# A nanobody against a Bacillaceae SCP2 domain

A glutamine in a loop of the target, an SCP2 sterol-binding domain-containing protein from Bacillaceae, meets two loops of the starting nanobody at once. All structures and binding outcomes here are computed, not measured.

Target sequence: MFIVTECMELSLFLNEFNNRFVQNSHLNLLLPNQAIIVNFESNKEKVQVVLTARGLELSNRQQSPADISLGAEPQQFYELLSGKEKLQKLISRQSIICQGKFRYILLLESLFALNIKGEGEEKNA

Starting nanobody: EVQLVESGGGLVQAGESLRLSCAASGSTSNLRNPGWYRQPPGKQREGVAAIISDGNNDYAESVKGRFAISKANAKNTVYLQMNSLRPEDTAVYYCKVAKGFRFYWGQGTQVTVSS

Here is the predicted structure of the unmutated complex.
């Protein structure tokens, strides 16, 4: 069986995640006033995300030290960002590398768990 | 940057043993969480065994008591001892390591267990 990953781009998954976040504005109450800098890295790309209550701003340049860094293959980032799998399960299965202060890890896990498509609110379209 | 090469696969009969090796080369400093994965015919790749931080090892339920993972740090090599092999263990076996925020995979070695 083959593995086809060329169409699985991290920036696409992040943009879709951002679209849901912006439409679900009550989730911004989870965020502190300060920006949170998150690095996402796969074998294909690195993306630095500046997370604020207004949404995610993606950067191709690593302008600031990250508060939290995540490493995974694109398939696992898709599962995380779409809400198909929880961050802590991916960590325990060694499918994602996660480094940062516990406070930021817990915040991101809450955001990933609440900003999913279709759970409890499926078929809203 | 990190290259992994598996060896030790082959054709064996049920009940026999094999030992797989995974040799790492290139930028081999700070490799973490070496593990073995397998892809049975027509199925998705699945975890078999891994060395977790602090020396804890994890095994798939189907191989507990039969397989043992180990490593030789001086040789940058990870091993999978496979005992009491069964036909359902037939798969391509891959090793994987982590370095930084990336995962690296070997090319795989075929293990075929005949009844």
């Amino acid at each position: 069986m083959f593995i086809v990953t060329e169409c699985m781009e991290l920036s696409l998954f992040l943009n879709e995640f951002n679209n849901r976040f912006v439409q679900n504005s009550h989730l911004n109450l989870l965020l502190p006033n300060q920006a949170i800098i998150v690095n996402f890295e796969s074998n294909k790309e690195k993306v630095q995300v500046v997370l604020t209550a207004r949404g995610l701003e993606l950067s191709n340049r690593q302008q600031s030290p990250a508060d939290i860094s995540l490493g995974a293959e694109p398939q696992q980032f898709y599962e995380l960002l779409s809400g198909k799998e929880k961050l802590q399960k991916l960590i325990s299965r060694q499918s994602i590398i996660c480094q940062g202060k516990f406070r930021y890890i817990l915040l991101l896990e809450s955001l990933f768990a609440l900003n999913i498509k279709g759970e409890g609110e499926e078929k809203n379209a | 940057e990190v290259q992994l090469v598996e060896s030790g696969g082959g054709l064996v009969q049920a009940g026999e043993s094999l030992r797989l090796s995974c040799a790492a080369s290139g930028s081999t400093s700070n490799l973490r969480n070496p593990g073995w994965y397998r892809q049975p015919p027509g199925k998705q790749r699945e975890g078999v065994a891994a060395i977790i931080s602090d020396g804890n090892n994890d095994y798939a339920e189907s191989v507990k008591g039969r397989f043992a993972i180990s490593k030789a740090n001086a040789k940058n090599t990870v091993y999978l001892q496979m005992n009491s092999l069964r036909p359902e263990d037939t798969a391509v076996y891959y090793c994987k390591v982590a370095k930084g925020f990336r995962f690296y995979w070997g090319q795989g070695t075929q293990v075929t267990v005949s009844s």

Numbering is sequential along each chain, not by an antibody scheme. That glutamine is target Q94, contacted by binder N33 in CDR1 and K96 in CDR3. Binder F101, R102 and F103 cover the neighbouring strands and loops, and framework W105 hydrogen-bonds to target E73. Each step mutates the parent sequence, meaning the best design so far, and is compared with it.

## The CDR1 and CDR3 contacts

Step 1 is R32->M + R102->N. Binder R32 in CDR1 grazes target I97, while R102 lies against target E41 and N43, forming a salt bridge with E41. Should the binder carry both mutations, its predicted affinity falls sharply. No reliable pose emerges. Losing the charge pair is a plausible cause, but the two mutations cannot be separated.

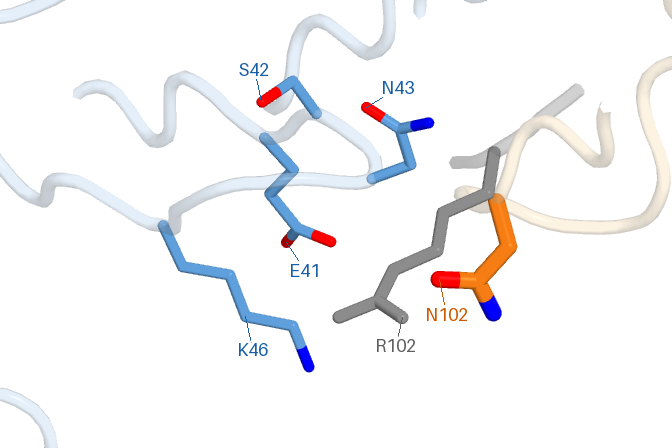
R102->N near target E41, N43 and K46, with the old side chain gray, the new one orange and target residues blue. The close-ups each come from a single predicted structure, whose polar contacts are dashed; the description keeps to bonds found in a majority of the models.

Step 2 is N33->Y, at a CDR1 residue resting on target Q94. The predicted effect on affinity is beneficial. The tyrosine keeps Q94 and reaches target I97, and binder F103 now meets Q94 too. A broad ring probably covers this surface better than a short amide. Y33 enters the parent sequence.

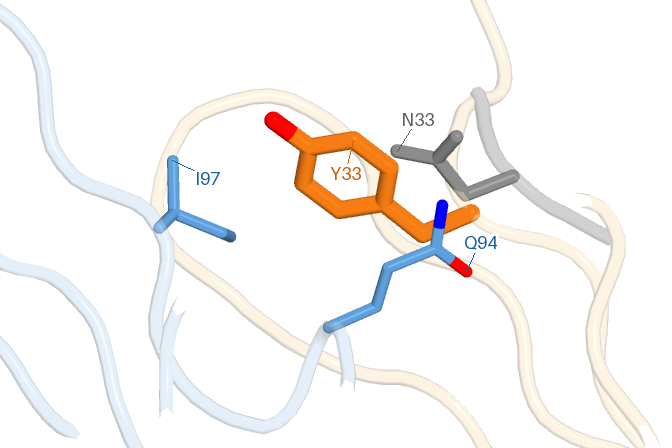
N33->Y with target Q94 and I97.

Step 3, R102->L + F103->G, replaces the arginine beside target E41 and N43 and the ring lying on target A72 and Q94 through I97. Predicted binding trails the parent's by a wide margin. The variant has no dependable pose, perhaps because it gives up both a charge and a large nonpolar surface.

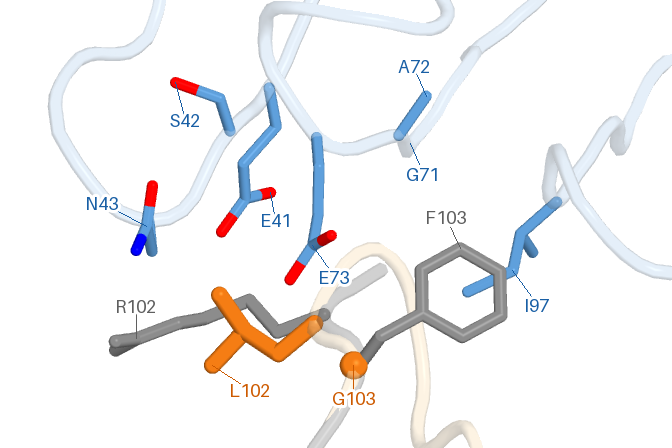
R102->L + F103->G laid onto the earlier pose, near target E41, N43, A72 and I97.

Step 4 makes F103->V alone, changing that same ring. Compared with the parent, it produces much looser predicted binding. The model cannot place this binder with confidence. Valine is hydrophobic but probably too short to span target A72 and the Q94 loop.

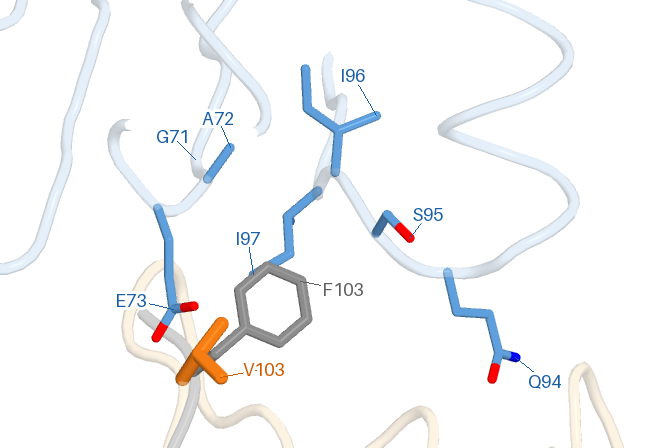
F103->V laid onto the earlier pose, near target A72 and Q94 through I97.

## Around target I97

Step 5 is Y33->D + A98->S. Binder Y33 touches target Q94 and I97, and A98 in CDR3 sits against I97. With this pair, affinity is expected to drop steeply. No convincing pose is found. Both mutations put polar groups near an isoleucine, which cannot repay the cost of stripping away their water.

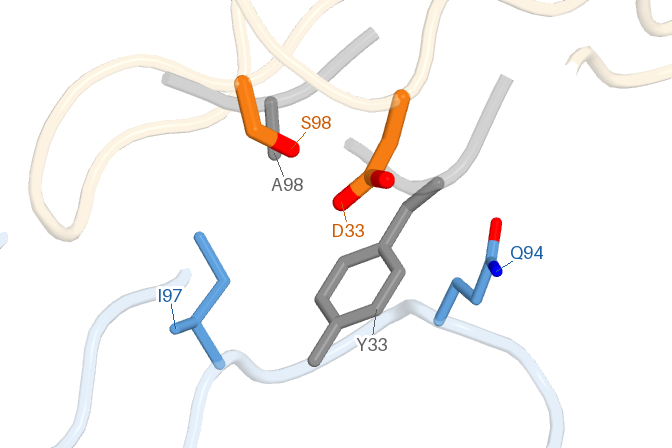
Y33->D + A98->S with target Q94 and I97.

Step 6, R32->Y + Y33->E, alters the light CDR1 contact with target I97 and the ring covering Q94 and I97. The computed effect is strongly detrimental, and the pose is uncertain. A carboxylate may suit the nonpolar I97 poorly, though the tyrosine at 32 could also contribute.

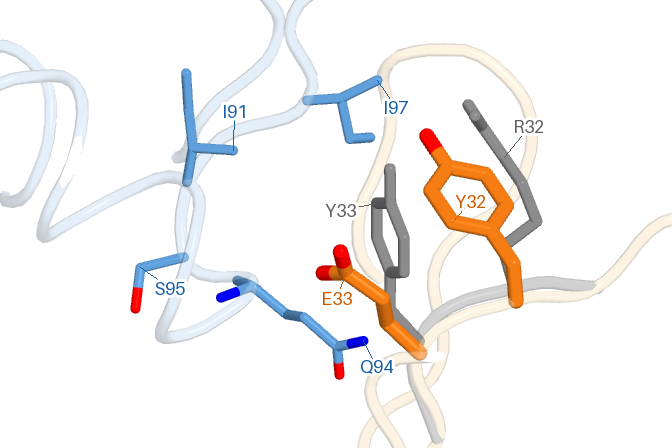
R32->Y + Y33->E laid onto the earlier pose, near target I91, Q94, S95 and I97.

Step 7 isolates A98->S, at the alanine against target I97. Modelled binding falls far behind the parent's, with no trustworthy pose. One added hydroxyl is enough, suggesting a snug, nonpolar contact. It could also account for step 5 without any help from the aspartate.

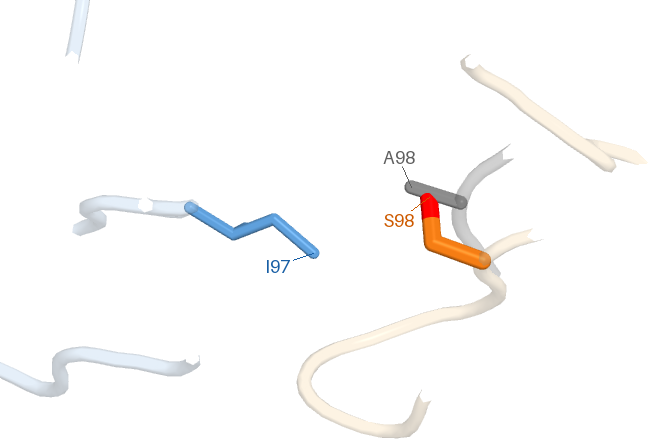
A98->S beside target I97.

Step 8 is G100->L + R102->Y in CDR3. The glycine only brushes target I97, and the arginine contacts target E41 and N43. The pair produces far looser binding in the prediction, which settles on no clear pose. Leucine may crowd the loop or restrict a backbone shape that glycine allows, and tyrosine cannot pair charges with E41. Neither is tested separately.

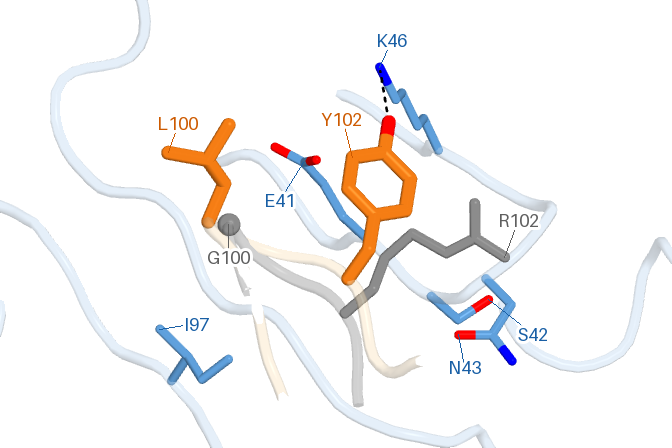
G100->L + R102->Y near target E41, N43, K46 and I97.

Step 9, Y33->F + F103->I, changes the ring on target Q94 and I97 and the ring on target A72 and Q94 through I97. If the binder carries both, its predicted affinity falls. It also docks differently: F33 meets target S69, I97 and Q99, with a backbone hydrogen bond to Q99, while I103 retains only I97. Weaker anchoring at 103 may permit the shift, so this says little about the hydroxyl of Y33.

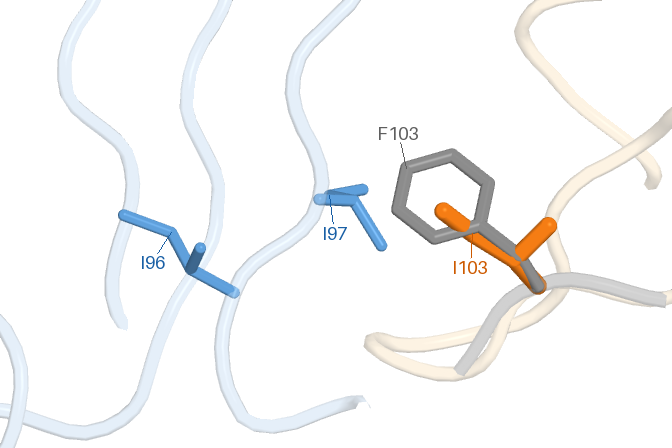
F103->I near target I96 and I97, with the old binder laid onto the new pose.

Step 10 is Y33->V alone, again at the ring spanning target Q94 and I97. The expected effect on affinity is heavily detrimental. Valine touches Q94 but not I97, suggesting that hydrophobic character without reach is insufficient here.

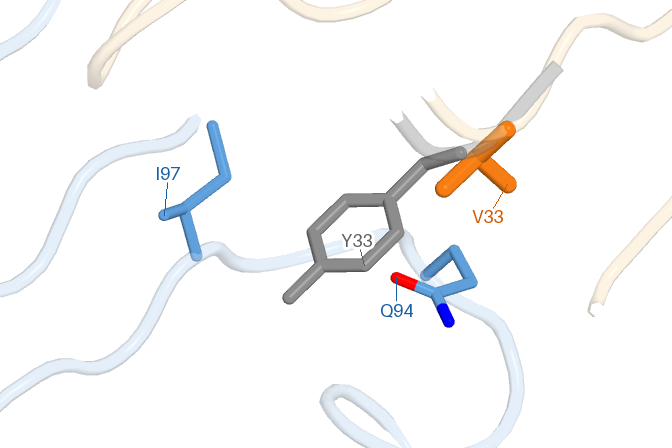
Y33->V with target Q94 and I97.

## The strand surface and the S92–Q94 edge

Step 11 is K99->Q + F101->M in CDR3. Binder K99 has no lasting target contact, whereas F101 lies across target E41, S69, L70, G71, I97 and Q99. Predicted binding surpasses the parent's. Methionine touches the same residues, and the new glutamine remains out of steady contact, so the contacts do not explain the gain. A flexible side chain may fit the strands more comfortably, but neither mutation can be credited alone. Both are carried forward.

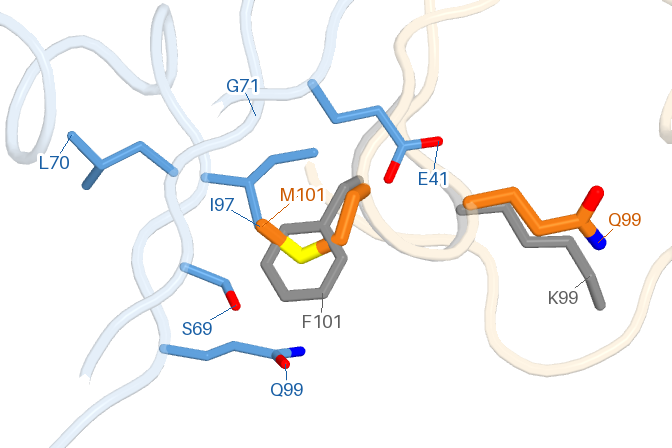
K99->Q + F101->M, with target E41, S69, L70, G71, I97 and Q99.

Step 12 is R32->H + I52->V. Binder R32 skims target I97, and I52 in CDR2 leans on target Q94. Relative to the parent, these produce much looser modelled binding. H32 makes no steady contact and V52 scarcely reaches Q94. Shortening both side chains may leave this edge underfilled.

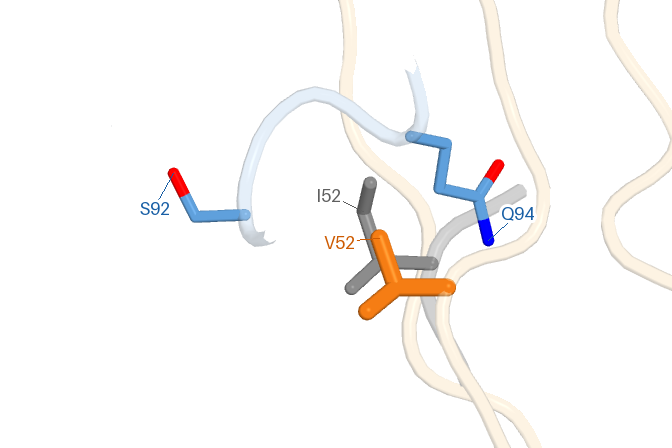
I52->V near target S92 and Q94.

Step 13 is F103->Y, at the ring on target A72 and Q94 through I97. Should the binder carry it, predicted affinity falls a long way. Tyrosine still lies on A72, S95 and I97, but its packing on Q94 and I96 gives way to hydrogen bonds with their backbones. Those bonds probably fail to repay burying a hydroxyl and disturbing the ring's fit.

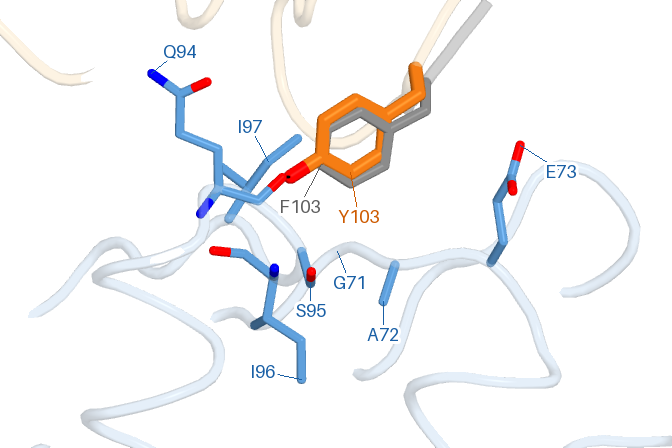
F103->Y among target A72 and Q94 through I97.

Step 14, R32->K + I52->K, again changes the slight contact with target I97 and the CDR2 contact with target Q94. The effect on predicted affinity is beneficial. K32 still just grazes I97. K52 keeps Q94 and hydrogen-bonds to the backbone of target S92, while the backbone of binder S53 gains a bond to Q94 and Y33 loses I97. Lysine's long, amine-tipped chain seems suited to this polar edge, although its share of the gain is not isolated. Both lysines join the parent sequence.

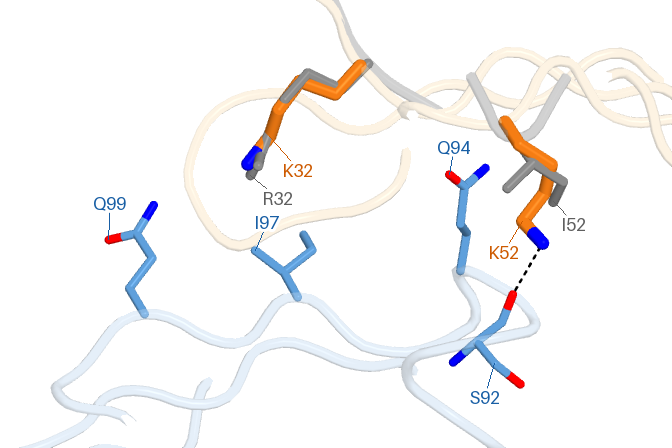
R32->K + I52->K with target S92, Q94, I97 and Q99.

## Binder position 33 and target Q94

Step 15 is Y33->Q, where the tyrosine now packs only on target Q94. Computed binding trails that of the parent. Glutamine keeps the contact and binder K96 gains a hydrogen bond to the Q94 backbone, but F103 loses its contact with target E73. The ring may help seat the binder in a way a flexible amide does not.

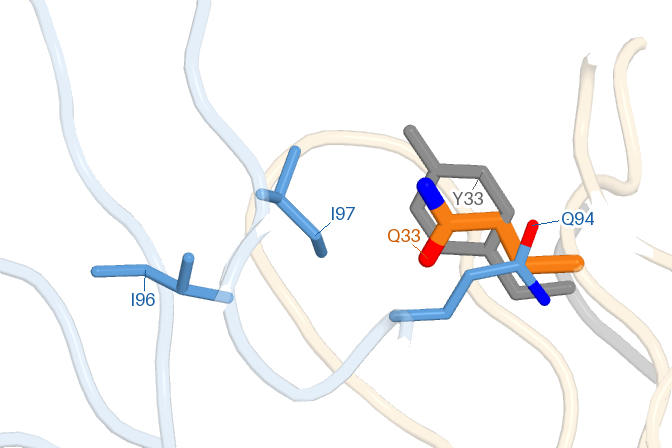
Y33->Q near target Q94, I96 and I97.

Step 16, Y33->L + F103->Y, replaces the rings on target Q94 and on target A72, E73 and S95 through I97. It produces far looser predicted binding. L33 stays on Q94. Y103 bonds to the Q94 backbone but packs only on S95 and I97, and binder K52 loses its bond to target S92. Since F103->Y is costly alone in step 13, the leucine's part is unclear.

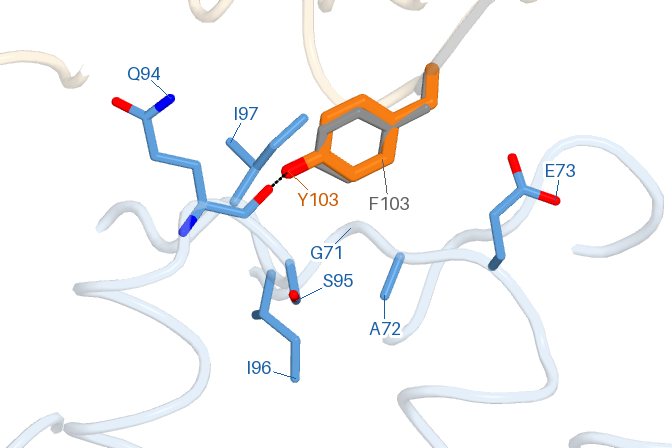
F103->Y near target A72, E73 and Q94 through I97.

Step 17 is Y33->N + N57->L, restoring the starting residue against target Q94 and changing a CDR2 residue with no steady target contact. With both, affinity is predicted to fall greatly. N33 touches and hydrogen-bonds to Q94, L57 makes no steady contact, and binder F103 loses target E73. The result agrees with the preference for tyrosine in step 2, though L57 could act indirectly.

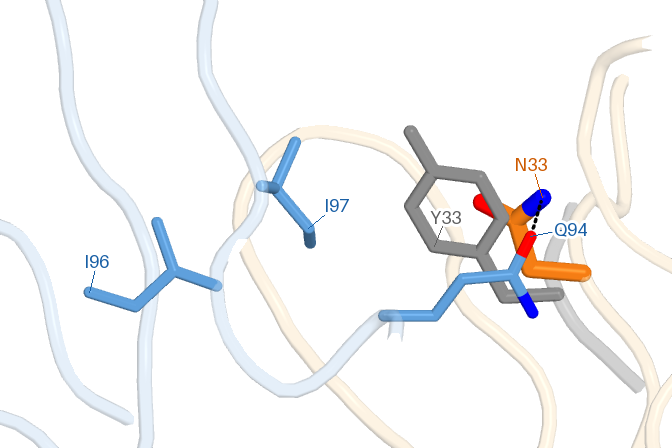
Y33->N near target Q94, I96 and I97.

Step 18, Y33->G, removes the side chain lying on target Q94. The modelled effect on affinity is severely detrimental. The glycine backbone and binder K96 hydrogen-bond to Q94, and F103 gains contact with it. However, K52 no longer packs on Q94, R102 on target E41, or F103 on target E73. These scattered losses suggest that the tyrosine helps position all three CDRs.

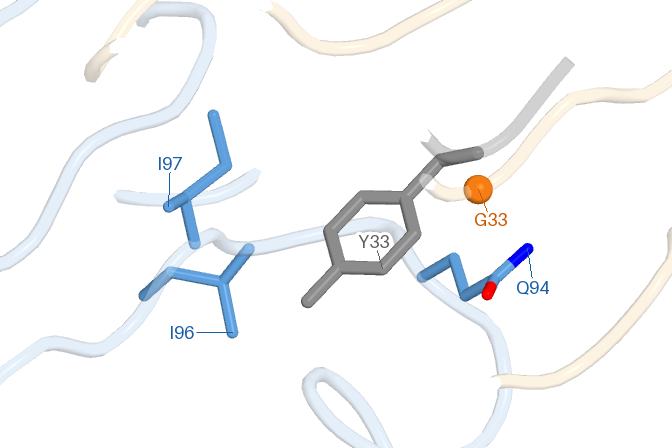
Y33->G near target Q94, I96 and I97.

## The whole interface

The best design comes from step 14 and carries R32->K + N33->Y + I52->K + K99->Q + F101->M. It is predicted to bind far better than the starting nanobody, with a confidently modelled interface.

Final nanobody: EVQLVESGGGLVQAGESLRLSCAASGSTSNLKYPGWYRQPPGKQREGVAAIKSDGNNDYAESVKGRFAISKANAKNTVYLQMNSLRPEDTAVYYCKVAQGMRFYWGQGTQVTVSS

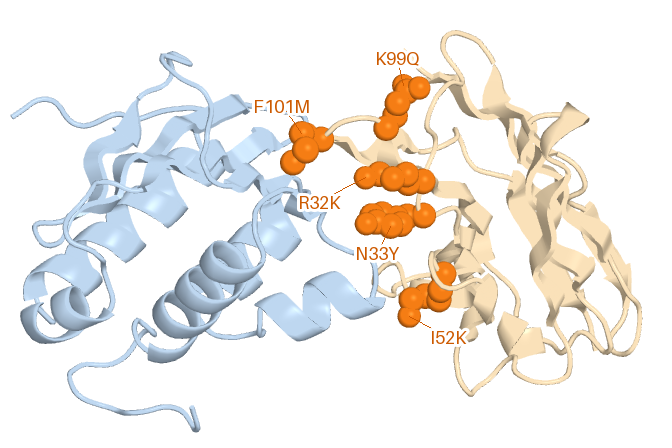
The final complex, with the target pale blue, the binder pale orange and side chains that differ from the start shown as orange spheres.

The predictions favor a binder that surrounds target Q94 and covers target I97. Around Q94, they prefer tyrosine at binder position 33, supported by backbone hydrogen bonds from I51 and S53. Lysine at 52, favored together with K32, extends the contact to the backbone of target S92.

Around I97, they favor nonpolar binder side chains of the right size: a small alanine at 98, phenylalanine at 103, and methionine at 101, the last tested only with K99->Q. At the acidic margins, binder R102 pairs with target E41, despite the like charge of nearby target K46, and W105 hydrogen-bonds to target E73. Keeping R102 is prudent, although it is never mutated alone.

The predictions argue against smaller side chains at 33 or 103 and against added hydroxyls at 98 or 103. On this surface, an extra hydrogen bond is not expected to make up for lost packing.